Shaping a nanobody against the sulfur relay protein TusD

A glutamate on a loop just beyond a helix marked the binding site on TusD, a DsrE family component of the bacterial TusBCD sulfurtransferase complex. The starting nanobody met this acid with two arginines and reached the surrounding surface with its three binding loops, CDR1, CDR2 and CDR3. All structures and binding effects described here were predicted by computation, and none was measured in a laboratory.

Target sequence: MARFIFILGRDDNEAATRCFQFAKVAHDKNHQVDLFLVDGGVNWADSGRDLSVRTQTGDCPNDYLPYLVEKEVPTGV

Starting nanobody: QVQLQESGGGLVQAGGSLRLSCTTSGRTLLIVSLSWFRQAPGEEREFVGAIRRSSGSTDYADSVKGRFTISRDNAKNTFYLQMNSLKTEDTAVYYCAARLPSANRRNPYTIYWGQGTQVTVSS

Co-folded model of the target and the binder:
Amino acid sequence: MARFIFILGRDDNEAATRCFQFAKVAHDKNHQVDLFLVDGGVNWADSGRDLSVRTQTGDCPNDYLPYLVEKEVPTGV
Amino acid sequence: QVQLQESGGGLVQAGGSLRLSCTTSGRTLLIVSLSWFRQAPGEEREFVGAIRRSSGSTDYADSVKGRFTISRDNAKNTFYLQMNSLKTEDTAVYYCAARLPSANRRNPYTIYWGQGTQVTVSS
């Protein structure tokens, strides 16, 4: 069991996808996970944000963020 | 933050039906669950039911089970309370409340409330 803090500070689709992915992976492995959205990263919580835009690897923020929300991962904005 | 606005309240006869809406805006992608509460004059605010935004799983107070149904439309950022077989005891101001996570593990969530909508059930 380890403690991970994931900080997303950029309004960038690739950065958000990787951040949420690794937060999900850590949580799925039973580590303690906290998530912080700061600076440009806060925009990923906004109602108008399209979470379905695919990265070069074919995944998107919507593959991971709903898991973090459903699991009630502590999230600072 | 998150803003919530209820609508759809009104006057209805006992045995009738009414659908309330809760429209959400702001940081809605972090909403964990949306709950409905109600408050009659002189009473404490009472839990009615809740729906989890992502999974759609629902939970209801015993007093409304089988009569009320909660649903959501994530694309419209809107949650619904379908009220059937209404009784005079259902008369109250109905509130929606959204639960969002907090970074503070000692107080792990923040709750945002709507302004309420009046439902009056006549006999």
């Amino acid at each position: 069991m380890a403690r991970f803090i994931f900080i997303l500070g950029r309004d960038d689709n690739e950065a958000a996808t990787r951040c949420f992915q690794f937060a999900k992976v850590a949580h799925d492995k039973n580590h303690q996970v906290d998530l912080f959205l700061v600076d440009g990263g806060v925009n990923w919580a906004d109602s108008g944000r399209d979470l379905s835009v695919r990265t070069q690897t074919g995944d998107c923020p919507n593959d991971y963020l709903p898991y973090l929300v459903e699991k009630e991962v502590p999230t600072g904005v | 933050q998150v803003q919530l606005q209820e609508s759809g309240g009104g006057l209805v006869q006992a045995g009738g039906s009414l659908r309330l809406s809760c429209t959400t805006s702001g940081r809605t992608l972090l909403i964990v669950s949306l709950s409905w509460f109600r408050q009659a004059p002189g009473e404490e605010r009472e839990f009615v039911g809740a729906i989890r935004r992502s999974s759609g799983s629902t939970d209801y107070a015993d007093s409304v089970k089988g009569r009320f149904t909660i649903s959501r439309d994530n694309a419209k950022n809107t949650f619904y309370l379908q009220m059937n077989s209404l009784k005079t005891e259902d008369t109250a101001v109905y509130y929606c409340a959204a639960r969002l996570p907090s970074a503070n593990r000692r107080n792990p969530y923040t709750i945002y409330w709507g302004q309420g909508t009046q439902v009056t059930v006549s006999s």

Residues are numbered sequentially along each chain, without an antibody numbering scheme. The binder's CDR1 lay along target residues Ala45 to Ser47, CDR2 faced Glu70, and CDR3 ran from the loop glutamate, Glu72, past Thr75 to the strand bearing Asp34. This nanobody was the first working design.

Trial 1. Binder Ile31 to Leu was combined with Arg99 to Tyr. Ile31 in CDR1 had grazed target Val69, while Arg99 in CDR3 had formed a salt bridge with Glu72. The variant was predicted to bind far worse and was dropped. It could not be placed reliably on the target. Losing the charge pair was a plausible cause, although neither swap was tested alone.

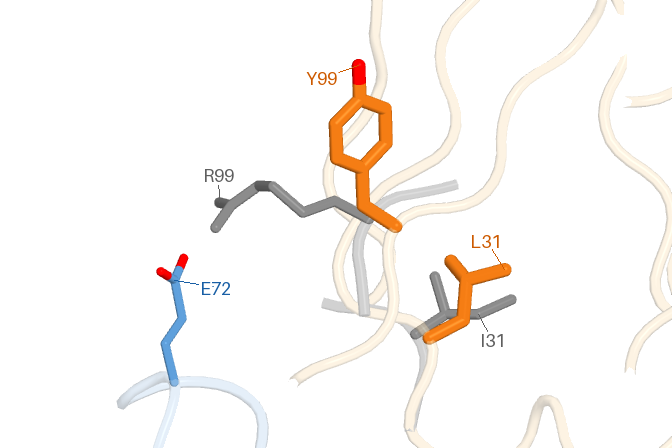
Ile31 to Leu and Arg99 to Tyr near target Glu72, with old side chains gray, new ones orange and target residues blue. Only one of the repeated predictions is pictured each time, with dashes for its possible hydrogen bonds; some don't hold up in repeat predictions, and the text doesn't count them.

Trial 2. The swap Arg27 to His altered a CDR1 residue that rested against target Ala45 and Val77. Predicted affinity was higher, and this became the working design. Histidine kept both contacts, while binder Leu30 gained contact with target Thr75 and binder Gly26 lost a hydrogen bond to Ser47. A compact, largely neutral ring may have suited this nonpolar patch better than a long cation.

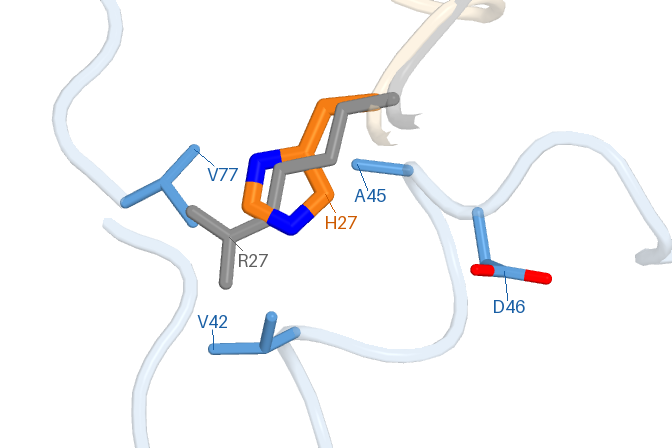
Arg27 to His beside target Val42, Ala45, Asp46 and Val77.

Trial 3. Arg52 to Asn in CDR2 came with Pro101 to Thr in CDR3. The arginine had paired with target Glu70 and Glu72 and hydrogen bonded to the Glu70 backbone, and the proline had leaned on Thr75. Computed binding was much weaker, so neither swap was kept. No dependable complex emerged, perhaps because charge pairing, loop rigidity or both were lost.

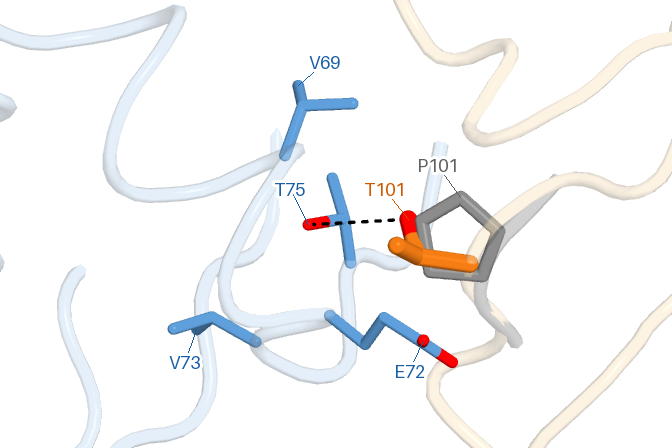
Pro101 to Thr with target Val69, Glu72, Val73 and Thr75.

Trial 4. Ser102 to Gly and Ala103 to Pro changed adjacent CDR3 residues. Both had made main-chain hydrogen bonds with target Thr75, and the alanine had also contacted Phe36. The variant was predicted to perform better than the working design, and both swaps were carried forward. Gly102 kept its bond, whereas Pro103, lacking an amide hydrogen, only brushed target Phe36 and Pro74 to Gly76. Binder Pro101 shifted its contact from Thr75 to Glu72. These contacts did not explain the gain, though the pair may have favored a suitable loop shape.

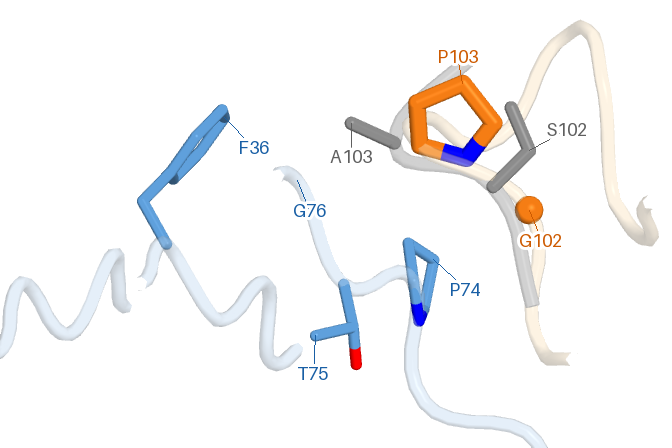
Ser102 to Gly and Ala103 to Pro against target Phe36, Pro74, Thr75 and Gly76.

Trial 5. His27 to Arg was paired with Asn104 to Asp in CDR3. The histidine now lay against target Ala45, and the asparagine skimmed Pro74. In the prediction, this binder underperformed the working design and was set aside. Arg27 reached both Ala45 and Val77, and Asp104 still skimmed Pro74, so the contacts offered no clear reason.

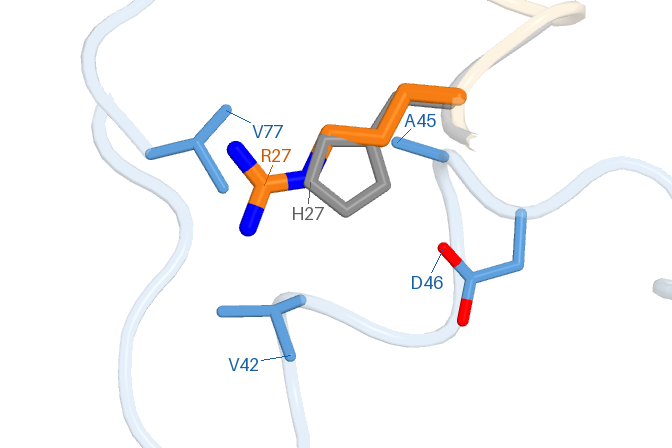
His27 to Arg near target Val42, Ala45, Asp46 and Val77.

Trial 6. Arg99 to His and Gly102 to Leu replaced the binder's salt bridge partner for target Glu72 and its backbone partner for Thr75. The modelled interface bound far worse, and both swaps were discarded. The binding geometry was uncertain. Histidine was probably too short and too weakly charged to replace arginine, and leucine may have strained the loop, but the effects could not be separated.

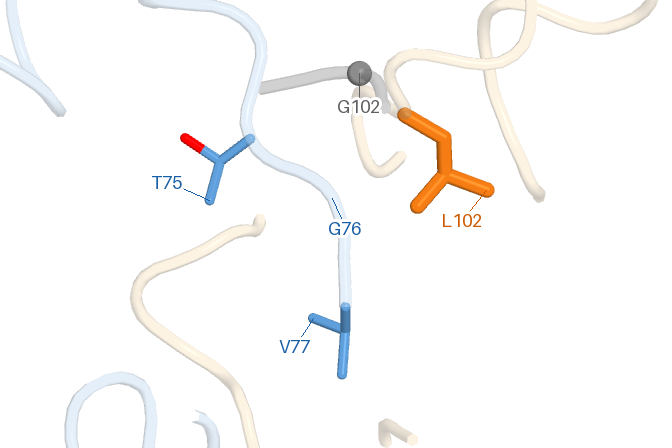
Gly102 to Leu beside target Thr75, Gly76 and Val77.

Trial 7. Tyr109 to Lys changed a CDR3 residue in glancing contact with target Glu72. Predicted affinity was similar, and the working design kept its tyrosine. The lysine found no lasting partner, which suggested that merely placing a positive charge near an acid was not enough to make a salt bridge.

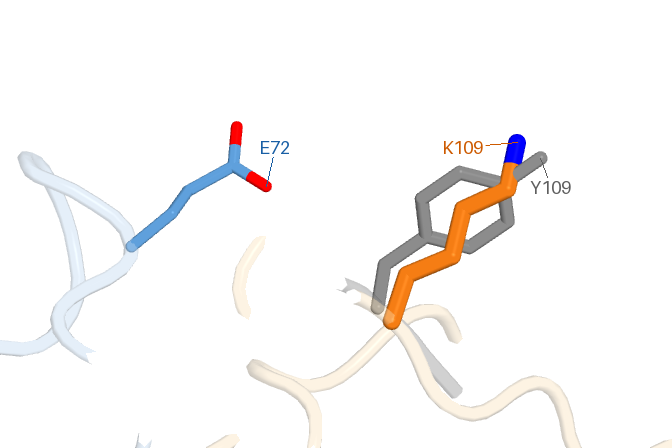
Tyr109 to Lys near target Glu72.

Trial 8. Binder His27 to Arg was tried alone, at the position touching target Ala45. Computed binding was weaker, so histidine stayed. Arginine added contact with Val77 and binder Gly26 regained its hydrogen bond to Ser47, but binder Thr28 lost its main-chain bond with Ala45. That backbone pairing may have mattered more than the additions. The result agreed with trial 2 and showed that this swap could have accounted for the loss in trial 5.

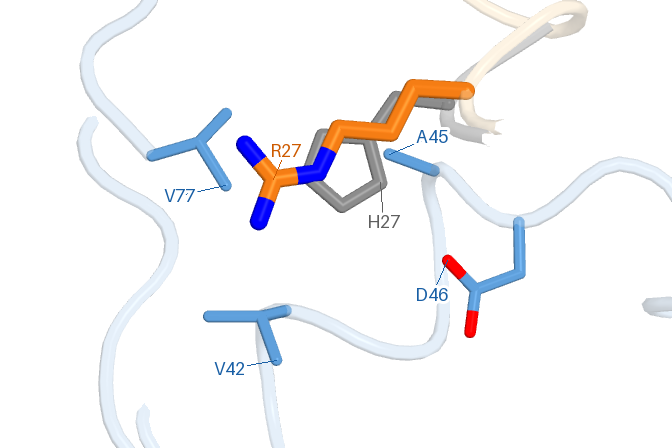
His27 to Arg with target Val42, Ala45, Asp46 and Val77.

Trial 9. Pro101 to Phe replaced the CDR3 ring that sat against target Glu72. The variant was predicted to perform far worse than the working design and was not retained. No trustworthy arrangement of the two chains was found. The position probably needed proline's backbone constraint, its compact shape or both.

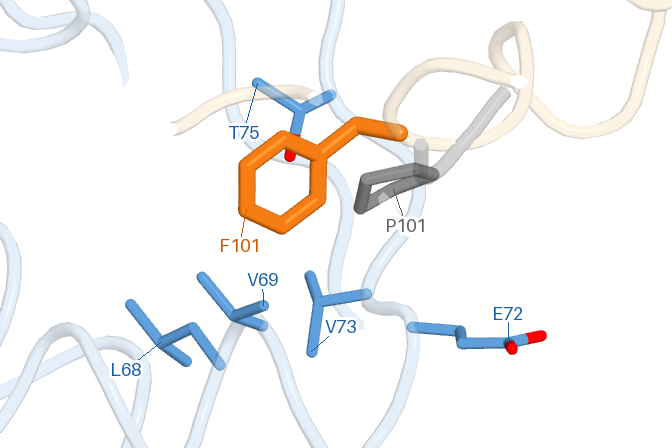
Pro101 to Phe among target Leu68, Val69, Glu72, Val73 and Thr75.

Trial 10. Pro103 to Ala accompanied Arg105 to Thr in CDR3. The proline had lightly touched target Phe36 and Pro74 to Gly76. The arginine had lain against Gln32 and Pro74, hydrogen bonded to the Val33 backbone and formed a salt bridge with Asp34. This binder fell far short of the working design in predicted binding and was dropped. Ala103 made only faint contacts, and Thr105 merely grazed Gln32, making the lost arginine interactions the likelier cause.

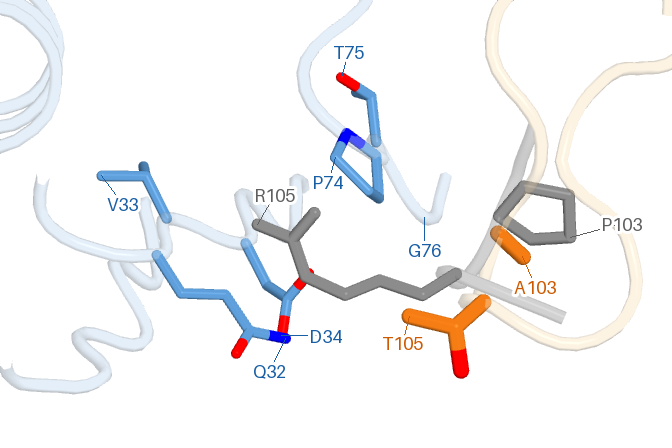
Pro103 to Ala and Arg105 to Thr with target Gln32, Val33, Asp34, Pro74, Thr75 and Gly76.

Trial 11. Binder Arg105 to Thr was then made alone, at the residue engaging target Gln32, Val33, Asp34 and Pro74. The interface was again predicted to bind far worse, and arginine was retained. Threonine barely reached Gln32, Asp34 and Pro74, with neither the salt bridge nor the hydrogen bond. This swap thus sufficed for a large loss, presumably because the strand called for both length and positive charge.

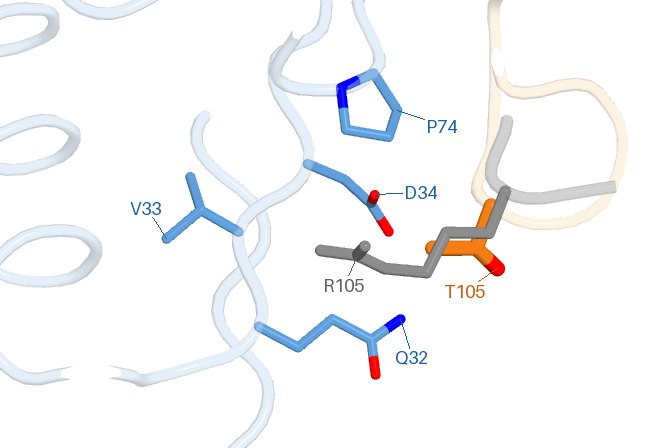
Arg105 to Thr facing target Gln32, Val33, Asp34 and Pro74.

Trial 12. Gly26 to Asp in CDR1 was combined with Ser54 to Gly in CDR2. Gly26 had shared a main-chain hydrogen bond with target Ser47, and Ser54 had brushed Pro66 and Glu70. Predicted affinity was much lower, leaving the working design unchanged. The complex was too uncertain for its contacts to be read. Aspartate may have disturbed the CDR1 backbone, or glycine may have loosened CDR2.

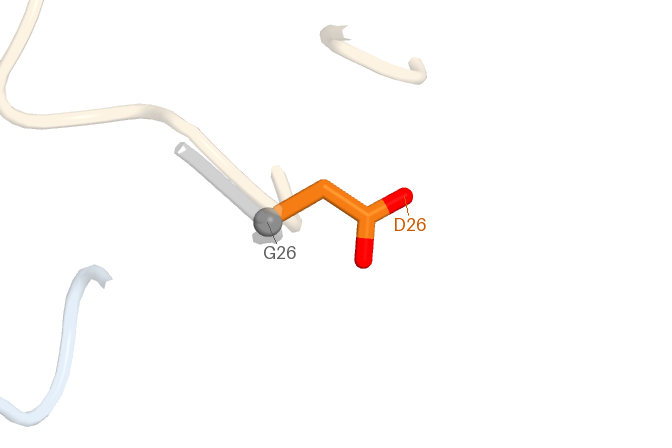
Gly26 to Asp, with no target residue near enough to be drawn.

Trial 13. Asn104 to His changed the CDR3 residue that skimmed target Pro74. Computed binding was weaker, and asparagine stayed. Histidine touched Pro74 just as lightly, so the contacts left the loss unexplained.

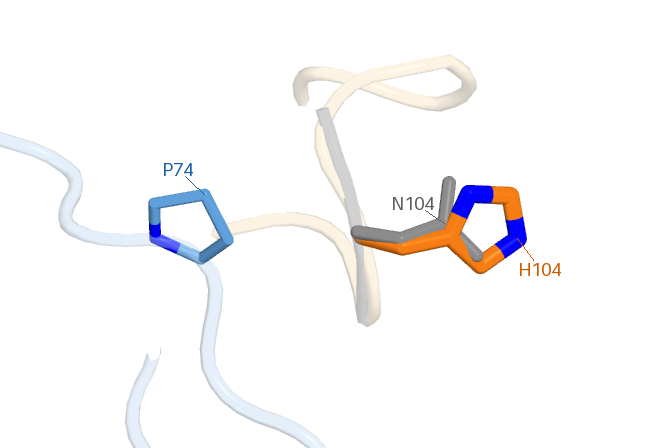
Asn104 to His beside target Pro74.

Trial 14. Binder Thr28 to His came with Arg52 to Tyr. The threonine had bonded through its backbone to target Ala45 and rested on Ser47, while the arginine had lain against Glu70 in a salt bridge. The variant was predicted to perform far worse than the working design and was discarded. It had no well-defined binding position. As in trial 3, removing the Arg52 charge was a possible cause, but a second swap again prevented firm attribution.

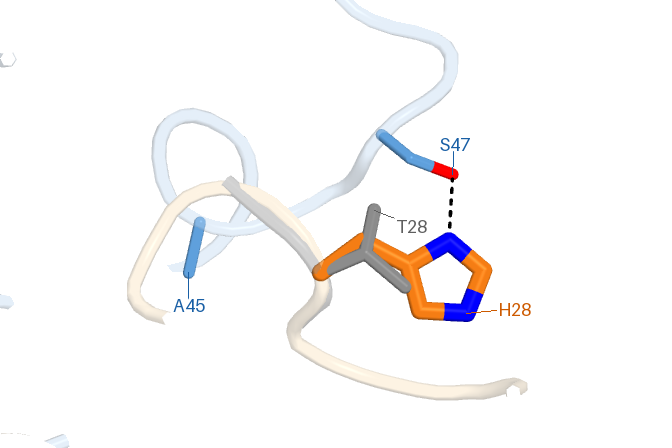
Thr28 to His near target Ala45 and Ser47.

Trial 15. Ser54 to Tyr changed the CDR2 residue that lightly touched target Pro66 and Glu70. This binder was predicted to outbind the working design by a wide margin and replaced it. Tyrosine settled against Pro66, Val69 and Glu70. Its broad ring probably covered a partly nonpolar helix face that serine was too small to bury.

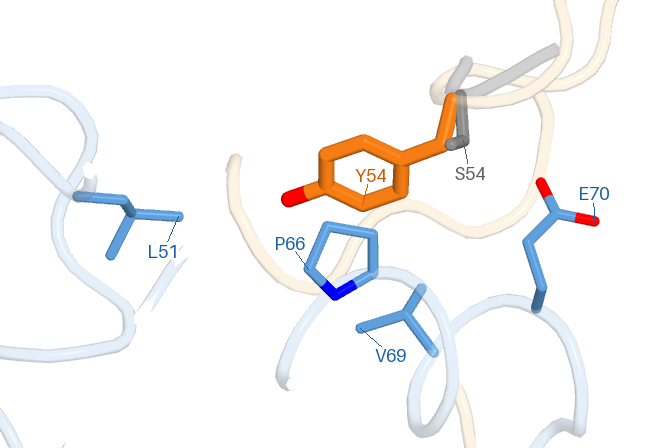
Ser54 to Tyr with target Leu51, Pro66, Val69 and Glu70.

Trial 16. Pro101 to Asp and Asn104 to Leu altered the CDR3 residues that sat against target Glu72 and skimmed Pro74, respectively. The modelled interface bound far worse, and neither swap was kept. Asp101 stayed against Glu72, bringing two negative charges together, and Leu104 had no stable contact. Binder Tyr54 lost contact with target Glu70, although binder Arg52 and Ser55 gained interactions there and Pro103 settled onto target Phe36. Charge repulsion was a likely contributor, but the leucine could have added to the loss.

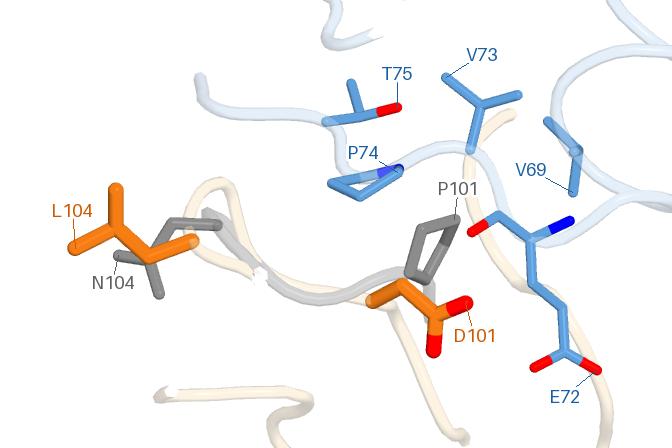
Pro101 to Asp and Asn104 to Leu with target Val69, Glu72, Val73, Pro74 and Thr75.

The best design overall came from trial 15. It carried Arg27 to His, Ser54 to Tyr, Ser102 to Gly and Ala103 to Pro, and was predicted to bind far better than the starting nanobody, with a confidently modelled interface.

Final nanobody: QVQLQESGGGLVQAGGSLRLSCTTSGHTLLIVSLSWFRQAPGEEREFVGAIRRYSGSTDYADSVKGRFTISRDNAKNTFYLQMNSLKTEDTAVYYCAARLPGPNRRNPYTIYWGQGTQVTVSS

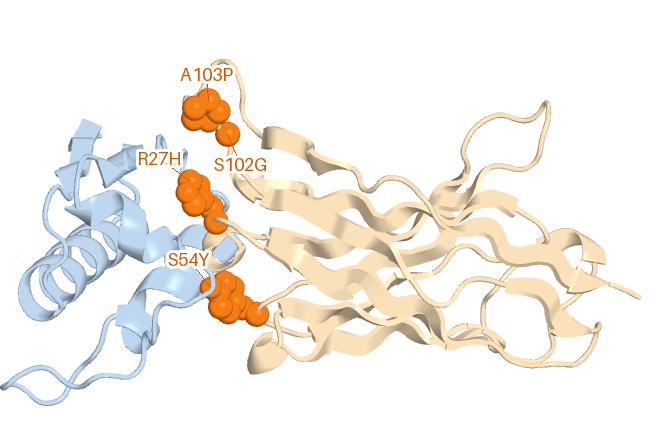
The whole final complex, with the target pale blue, the binder pale orange and side chains that differ from the start as orange spheres.

The predictions favored a binder that met the target's acids with long, positive side chains: Arg52 at Glu70, Arg99 at Glu72 and Arg105 at Asp34. The evidence was cleanest for Arg105, the only one of these changed alone. They also favored tyrosine at binder position 54, covering the target helix at Pro66 and Val69, and histidine over arginine at position 27, beside target Ala45. Binder Gly26, Thr28 and Leu29 paired their backbones with target Ser47 and Ala45, while Leu29, Leu30 and Val32 supplied nonpolar contact. In CDR3, the preferred arrangement was a compact Pro101 followed by the Gly102 and Pro103 pair, preserving a backbone bond to target Thr75. The predictions argued against removing the three arginines, putting a bulky or acidic residue at position 101 beside target Glu72, or assuming that a lightly contacting binder residue such as Asn104 was free to change.